# Mutating a nanobody against the ubiquitin-like domain of RAD23B

A loop leucine, lying beside a methionine and an isoleucine in the strands, marked the site studied on the ubiquitin-like domain of mouse UV excision repair protein RAD23 homolog B. Every structure and binding outcome described here was computed rather than measured.

Target sequence: MQVTLKTLQQQTFKIDIDPEETVKALKEKIESEKGKDAFPVAGQKLIYAGKILSDDTALKEYKIDEKNFVVVMVTKPKA

Starting nanobody (VHH): QVQLQESGGGLVQAGGSLRLSCAASERSIHHYEMGWYRQAPGKEREFVATIDDGGGPDYADSVKGRFTISRDNAKNTVYLQMNSLKPEDTAVYYCAAYSIEHDYLHEYWGQGTQVTVSS

Predicted structure:
Amino acid sequence: MQVTLKTLQQQTFKIDIDPEETVKALKEKIESEKGKDAFPVAGQKLIYAGKILSDDTALKEYKIDEKNFVVVMVTKPKA
Amino acid sequence: QVQLQESGGGLVQAGGSLRLSCAASERSIHHYEMGWYRQAPGKEREFVATIDDGGGPDYADSVKGRFTISRDNAKNTVYLQMNSLKPEDTAVYYCAAYSIEHDYLHEYWGQGTQVTVSS
Repeated sequence: MQVTLKTLQQQTFKIDIDPEETVKALKEKIESEKGKDAFPVAGQKLIYAGKILSDDTALKEYKIDEKNFVVVMVTKPKA
Repeated sequence: QVQLQESGGGLVQAGGSLRLSCAASERSIHHYEMGWYRQAPGKEREFVATIDDGGGPDYADSVKGRFTISRDNAKNTVYLQMNSLKPEDTAVYYCAAYSIEHDYLHEYWGQGTQVTVSS
């Protein structure tokens, strides 16, 4: 499936992923394609229809419509 | 339920400065990510700046070096210092707050404040 991600900074990008894969796998693919500095896995929160997606859950469980955005928020650890 | 009210907009000459304030009420914002967005007539709303709960800012390329977002959690307020203003900065500026409660993202928006930059 193709997931369209949107940031609070209104950037959009598309990620191709198997819907049988987990939310954590999607986070890892986002980091791989967009970079660890901007999208570290540990800081990513993915939100669909207002709900925060759980790392260990398969993407298909959320029934993501490809026409809709998944919001990605990134919070970085503080020193 | 947080309520947001923007202030500080107005008419300013190109090259001038304005400071926008976003006062929050009913809930503390110290755990919220806060942001400023703007919408010019006939255009889509665009990102201006965000500030995370630890004070880390992010800016649109068009405003980097000219605008500064800050927060004062004791006053429950977020600021946007706008320097070296250009006519292209003319827009309604909106404050936004993002919180995560019970595994849901909640978005809260102010009503906006008009900024007009004349040449």

Numbering ran sequentially along each chain, without an antibody scheme. Each mutant was built on the incumbent, the best binder up to that point.

## p.Glu33Tyr

With p.Glu33Tyr in CDR1, binding was predicted to be better than for the starting design. That design could not be placed reliably on the target, whereas the mutant's Tyr33 packed against target Leu8 and Met73 and hydrogen-bonded to target Gln9. An aromatic ring probably suited this nonpolar patch better than a carboxylate, while still offering a polar tip. The mutant became the incumbent.

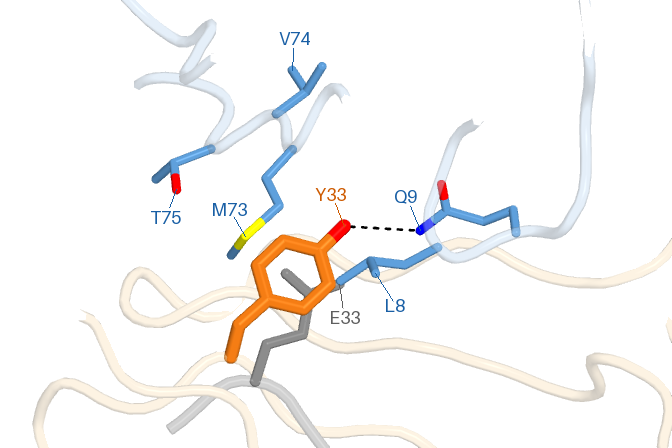
The p.Glu33Tyr site, with the old side chain gray, the new one orange, and target Leu8, Gln9, Met73, Val74 and Thr75 blue. Dashes in these pictures mark polar contacts in a single prediction; some don't hold up in repeat predictions, and the text doesn't count them.

## p.Tyr104Leu

After p.Tyr104Leu in CDR3, the binder was expected to hold on about as tightly as the incumbent. Tyr104 had rested on target Gly50 and Lys51, which leucine only grazed. Binder Tyr33 exchanged its hydrogen bond to target Gln9 for packing on Val74 and hydrogen bonds to Thr75, perhaps offsetting the loss. The mutation was not kept.

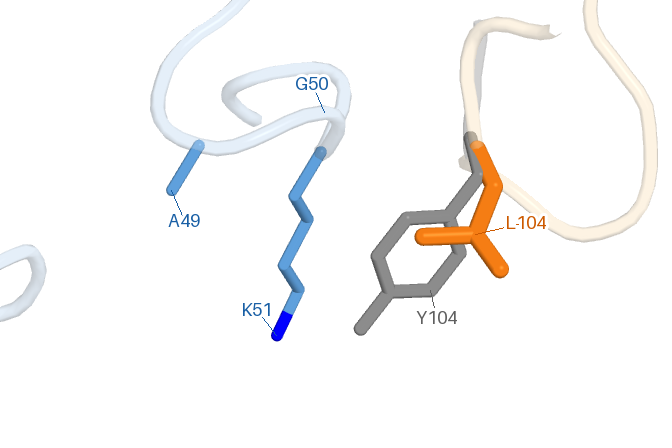
Mutation p.Tyr104Leu beside target Ala49, Gly50 and Lys51.

## p.Tyr104Asp

Predicted engagement of the target by the p.Tyr104Asp mutant waned. Where the CDR3 tyrosine had covered target Gly50 and Lys51, aspartate left the binder without a dependable placement. Since leucine had been tolerated, a short, charged side chain seemed a poor match here, despite the nearby lysine. Tyr104 stayed.

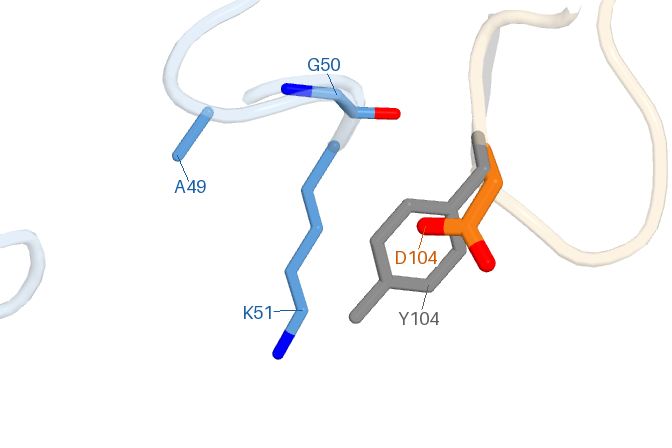
Mutation p.Tyr104Asp beside target Ala49, Gly50 and Lys51.

## p.Gly54Tyr

When p.Gly54Tyr was made in CDR2, computed binding was better. Glycine had scarcely reached target Lys78, while tyrosine lay against target Thr75, Lys76 and Pro77. The ring plausibly supplied a broad surface for the proline and the nonpolar parts of its neighbours. This mutation joined Tyr33 in the incumbent.

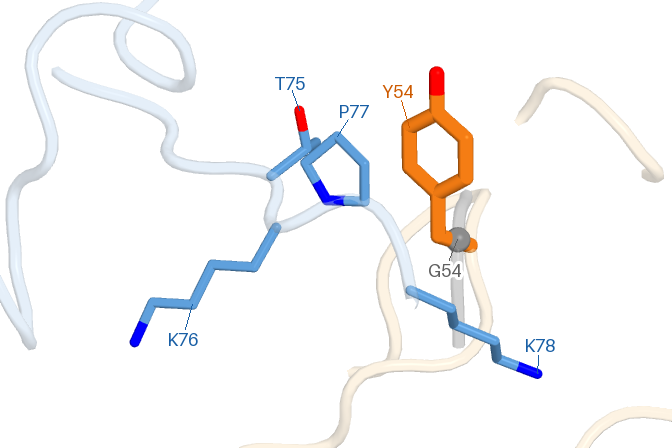
Mutation p.Gly54Tyr with target Thr75, Lys76, Pro77 and Lys78.

## p.Asp53His

After p.Asp53His in CDR2, the modelled hold was looser than the incumbent's. Aspartate had only brushed target Thr75; histidine hydrogen-bonded to it, and binder Ile100 gained packing on target Met73. These gains did not explain the decline, and the mutation was dropped.

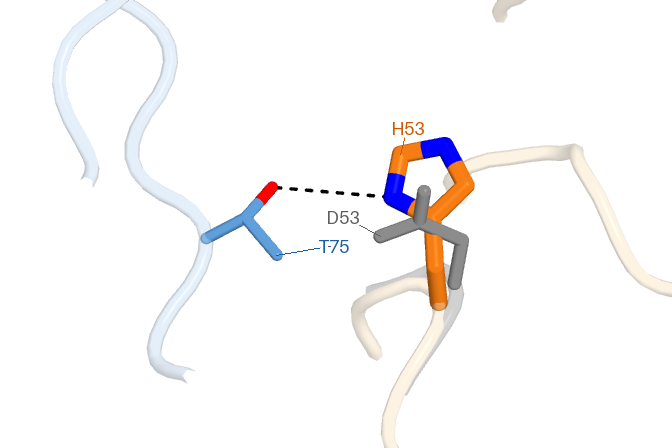
Mutation p.Asp53His next to target Thr75.

## p.Tyr54Arg

Engagement by the p.Tyr54Arg mutant was predicted to persist essentially unchanged. Arginine kept the tyrosine's packing on target Thr75 but not on Lys76 or Pro77. Elsewhere in CDR2, Asp53 gained a hydrogen bond to target Thr75 and Asp58 a salt bridge with target Lys76, so polar contacts may have made up the difference. The incumbent stood.

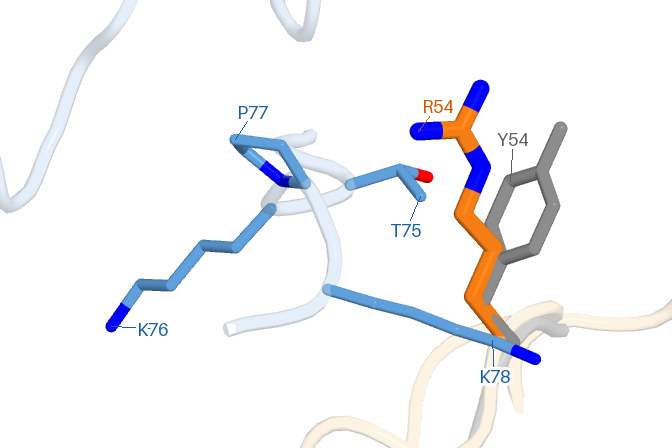
Mutation p.Tyr54Arg with target Thr75, Lys76, Pro77 and Lys78.

## p.Ser28Gly, p.Tyr32Asp and p.Asp53Glu

With p.Ser28Gly and p.Tyr32Asp in CDR1 and p.Asp53Glu in CDR2, binding was expected to be comparable. Binder position 28 made no lasting contact either way, Asp32 newly skimmed target Met73 and Thr75, and Glu53 gave up a faint touch on that threonine.

Binder Tyr33 traded its bond to target Gln9 for packing and hydrogen bonding at Val74, and binder Ile100 met target Met73. Binder Asp52, however, let go of target Thr75 and Lys76. Gains and losses apparently cancelled, and the mutant was set aside.

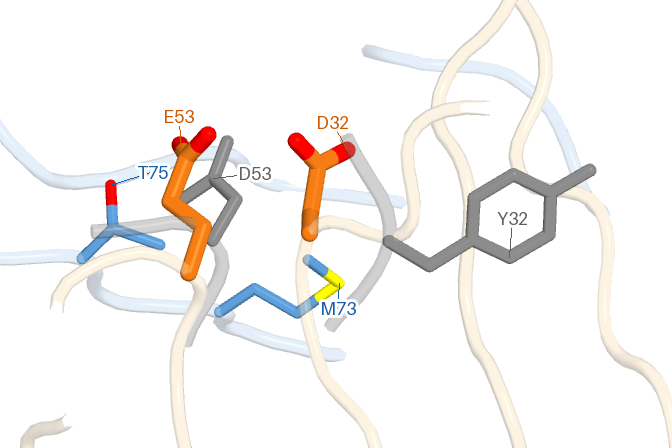
Mutations p.Tyr32Asp and p.Asp53Glu near target Met73 and Thr75.

## p.His102Gly

After p.His102Gly in CDR3, the predicted grip roughly matched the incumbent's. Histidine had no stable partner, and glycine came just within reach of target Ile52. Binder Asp53 bonded to target Thr75 and binder Asp103 leaned on target Lys51, while binder Asp52 lost its packing on the threonine. The imidazole appeared dispensable, but the incumbent remained.

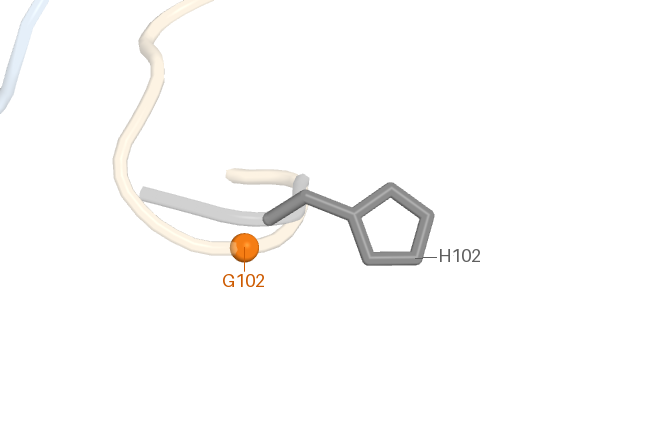
Mutation p.His102Gly, with no target residue near enough to draw.

## p.Ser99Ala

Computed engagement by the p.Ser99Ala mutant stayed about level. Neither residue at this CDR3 position contacted the target consistently, which may be why removing the hydroxyl mattered little, although binder Asp52 lost its hydrogen bond to the target Lys76 backbone. Serine was retained.

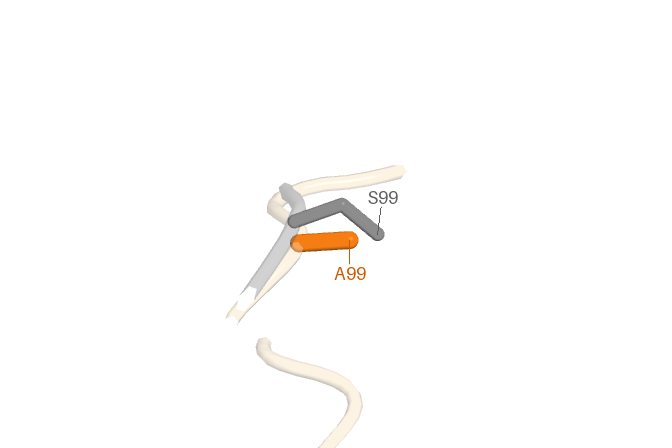
Mutation p.Ser99Ala, with no target residue in drawing range.

## p.Asp103Leu

When p.Asp103Leu was made in CDR3, binding was predicted to be poorer. The main-chain hydrogen bond with target Ile52 survived. Binder Tyr33, Thr50 and Asp53 gained contacts with target Val74, Gln9 and Thr75, respectively, while binder Asp52 stopped packing on that threonine. The contacts gave no clear cause, though an acid may have suited the neighbourhood of target Lys51 better than leucine. Asp103 stayed.

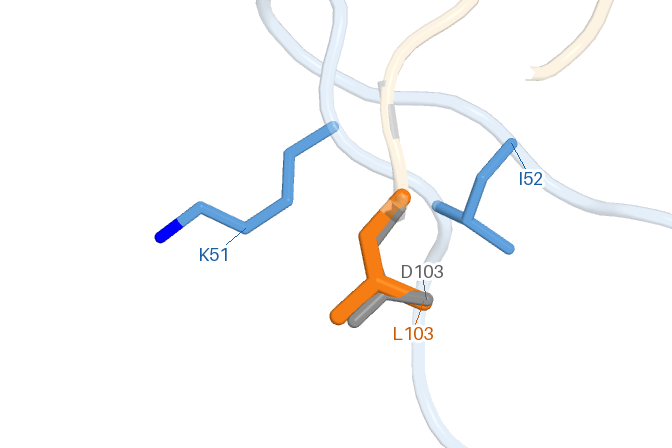
Mutation p.Asp103Leu beside target Lys51 and Ile52.

## p.Asp58Gly

After p.Asp58Gly in CDR2, the binder was expected to hold on more loosely than the incumbent. Aspartate had packed against target Gln9, and glycine offered no replacement. Binder Asp52 also lost target Thr75 and Lys76, and binder Tyr54 lost target Thr75, suggesting that added flexibility unsettled the loop. The mutation was discarded.

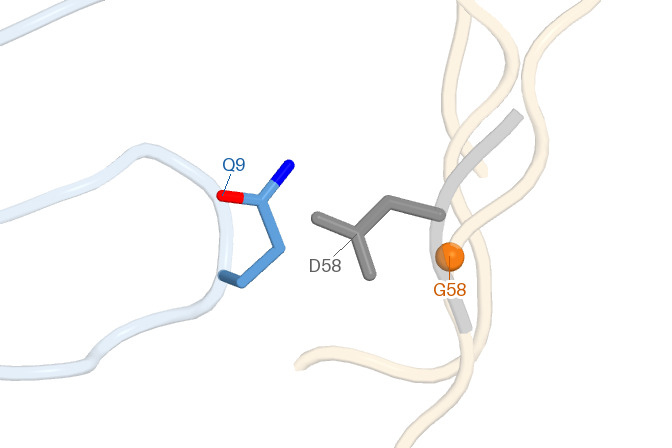
Mutation p.Asp58Gly next to target Gln9.

## p.Thr50His, p.Tyr54Val and p.Asp58Gly

For the CDR2 mutant combining p.Thr50His, p.Tyr54Val and p.Asp58Gly, modelled engagement was little changed, though the pose differed. Binder position 50 went from hydrogen bonding with target Gln9 to packing on Phe69. Position 54 moved from target Thr75, Lys76 and Pro77 to Gln10, and position 58 left target Gln9 to graze Asn68 and Phe69. The rearrangement may explain why Gly58 was tolerated here. None was carried forward.

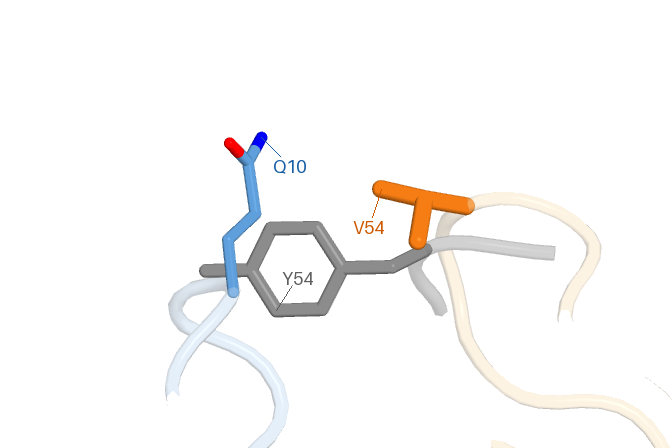
Mutation p.Tyr54Val near target Gln10, with the old binder laid onto the new pose.

## p.His30Lys, p.Asp53Glu and p.Tyr54Gly

With p.His30Lys in CDR1 and p.Asp53Glu and p.Tyr54Gly in CDR2, predicted binding was comparable. Binder position 30 remained out of steady contact. The tyrosine's packing on target Thr75 through Pro77 vanished, but the Gly54 backbone hydrogen-bonded to target Lys78. Binder Glu53 turned a light touch on target Thr75 into a hydrogen bond, and binder Tyr33 bonded to the target Val74 backbone. These bonds possibly compensated for the ring. The incumbent stood.

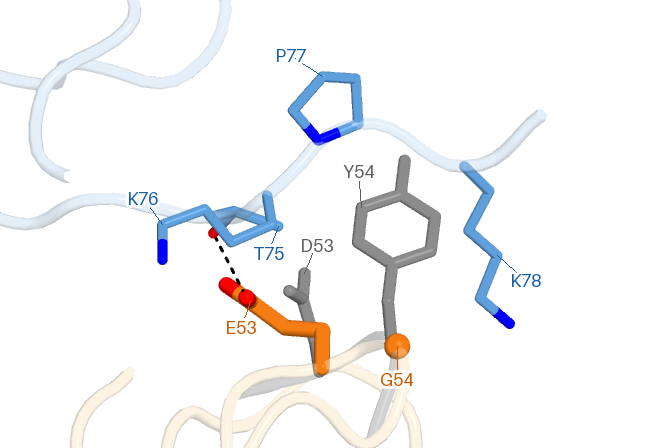
Mutations p.Tyr54Gly and p.Asp53Glu with target Thr75, Lys76, Pro77 and Lys78.

## p.Tyr54Phe, p.Asp58Ser and p.Tyr104His

After p.Tyr54Phe and p.Asp58Ser in CDR2 and p.Tyr104His in CDR3, the computed hold was looser. Phe54 preserved the packing on target Thr75 through Pro77, but Ser58 hardly reached target Gln9. His104 packed on target Gly50 and bonded to its backbone, giving up Lys51.

Binder Tyr33 swapped target Gln9 for Val74, and binder Asp52 slipped off target Thr75. Target Gln10 gained packing from framework Tyr37 but lost its bond to the framework Arg45 backbone. No single mutation could be blamed, and all were dropped.

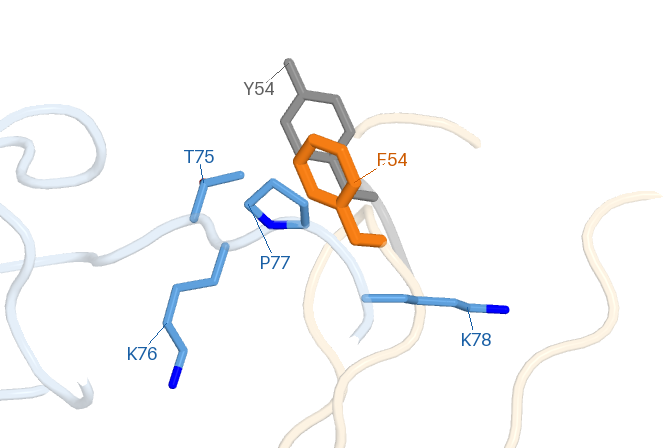
Mutation p.Tyr54Phe with target Thr75, Lys76, Pro77 and Lys78.

## p.Tyr54Trp

Engagement by the p.Tyr54Trp mutant was predicted to wane. Tryptophan settled on target Lys78 instead of Thr75, Lys76 and Pro77. Binder Asp52 lost target Thr75 and Lys76, and binder Leu105 came off target Met73. The indole was perhaps too broad for the tyrosine's place in CDR2, and it was not kept.

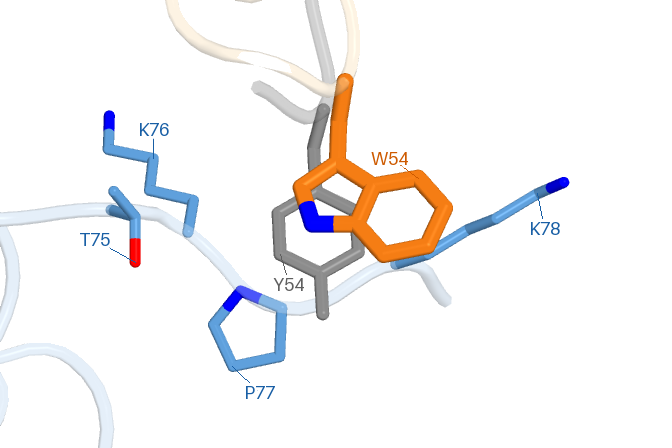
Mutation p.Tyr54Trp with target Thr75, Lys76, Pro77 and Lys78.

## p.His30Lys, p.Tyr54Gly and p.Glu107Ala

When p.His30Lys, p.Tyr54Gly and p.Glu107Ala were made, one in each CDR, binding was expected to be poorer. Binder positions 30 and 107 had no lasting contacts before or after, and Gly54 found no substitute for the ring's packing on target Thr75 through Pro77. Binder Asp52 exchanged its usual contacts for a salt bridge with target Lys76, and binder Ile100 replaced Leu105 on target Met73. Uncompensated loss of the ring was a plausible cause, though it was not isolated. The incumbent remained.

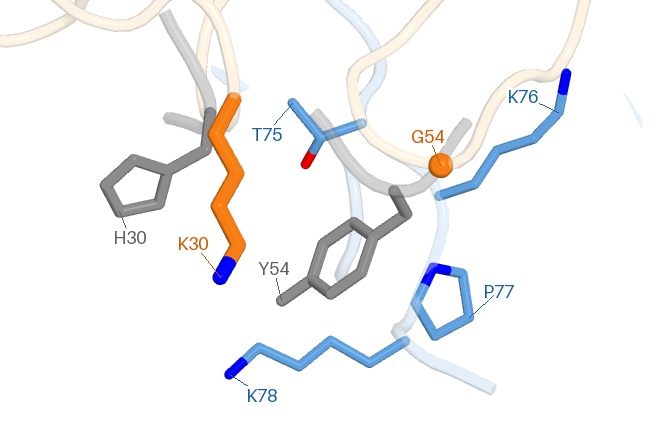
Mutations p.Tyr54Gly and p.His30Lys with target Thr75, Lys76, Pro77 and Lys78.

## p.Asp52Tyr

After p.Asp52Tyr in CDR2, the binder was predicted to hold on far more loosely than the incumbent. Aspartate had tucked against target Thr75 and hydrogen-bonded to the Lys76 backbone; with tyrosine, no trustworthy arrangement of the complex emerged. The bulky ring probably could neither fit that space nor reproduce the bond. Asp52 stayed.

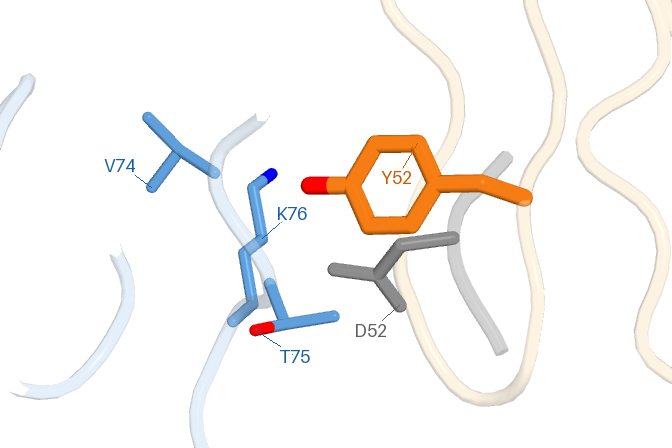
Mutation p.Asp52Tyr beside target Val74, Thr75 and Lys76.

## p.Tyr32Asp, p.Asp53Glu and p.Glu107Ser

Predicted engagement by the mutant carrying p.Tyr32Asp, p.Asp53Glu and p.Glu107Ser intensified. None of the new residues, in CDR1, CDR2 and CDR3 respectively, touched the target steadily, and of the old ones only Asp53 had brushed target Thr75. Contacts therefore left the gain unexplained. The first two mutations had been neutral alongside p.Ser28Gly, but none was tested alone, so credit went to the set. It became the incumbent.

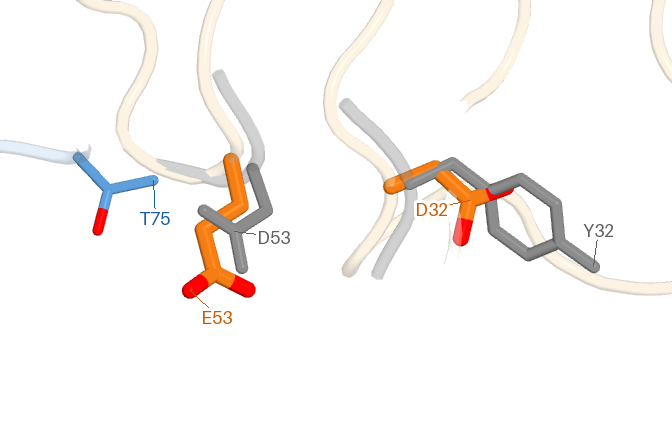
Mutations p.Asp53Glu and p.Tyr32Asp with target Thr75.

## The resulting design

The best design carried p.Tyr32Asp, p.Glu33Tyr, p.Asp53Glu, p.Gly54Tyr and p.Glu107Ser. It was predicted to bind far better than the start, with moderate confidence in the modelled interface.

Final sequence: QVQLQESGGGLVQAGGSLRLSCAASERSIHHDYMGWYRQAPGKEREFVATIDEYGGPDYADSVKGRFTISRDNAKNTVYLQMNSLKPEDTAVYYCAAYSIEHDYLHSYWGQGTQVTVSS

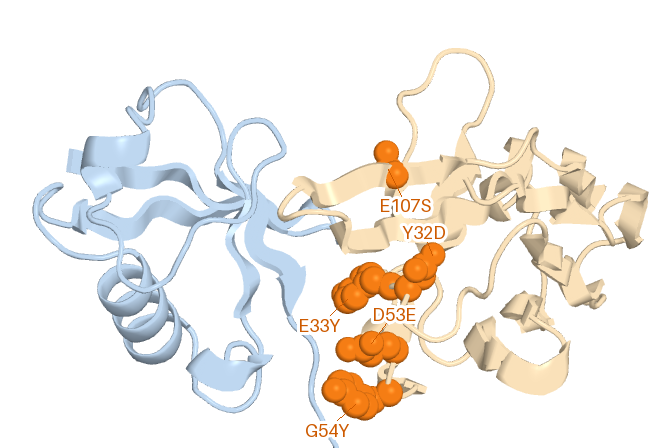
The whole final complex, with the target pale blue, the binder pale orange and side chains that differ from the start as orange spheres.

## What the target wanted from a binder

The predictions favored tyrosine over glutamate at binder position 33, where it covered target Leu8, Met73 and Thr75 and bonded to Gln9. Around it, binder Tyr98 packed on target Leu8 and binder Tyr37 bonded to that leucine's backbone, while binder Arg45, Phe47 and Thr50 held the target's Gln9 and Gln10 stretch.

In CDR3, the favored arrangement paired the backbones of Asp103 and Leu105 with those of target Ile52 and Gly50. Nonpolar side chains flanked this pairing, with binder Ile100 on target Lys45 and Ile52, and binder Leu105 on target Ile47 and Met73. Binder position 104 accepted tyrosine or leucine.

In CDR2, the models favored a compact aspartate at 52 against the target Lys76 backbone, aspartate at 58, and tyrosine at 54 along target Thr75 through Pro77, with arginine a comparable alternative there. They argued most strongly against tyrosine at binder position 52, and also against histidine at 53, tryptophan at 54, glycine alone at 58, leucine at 103 and aspartate at 104.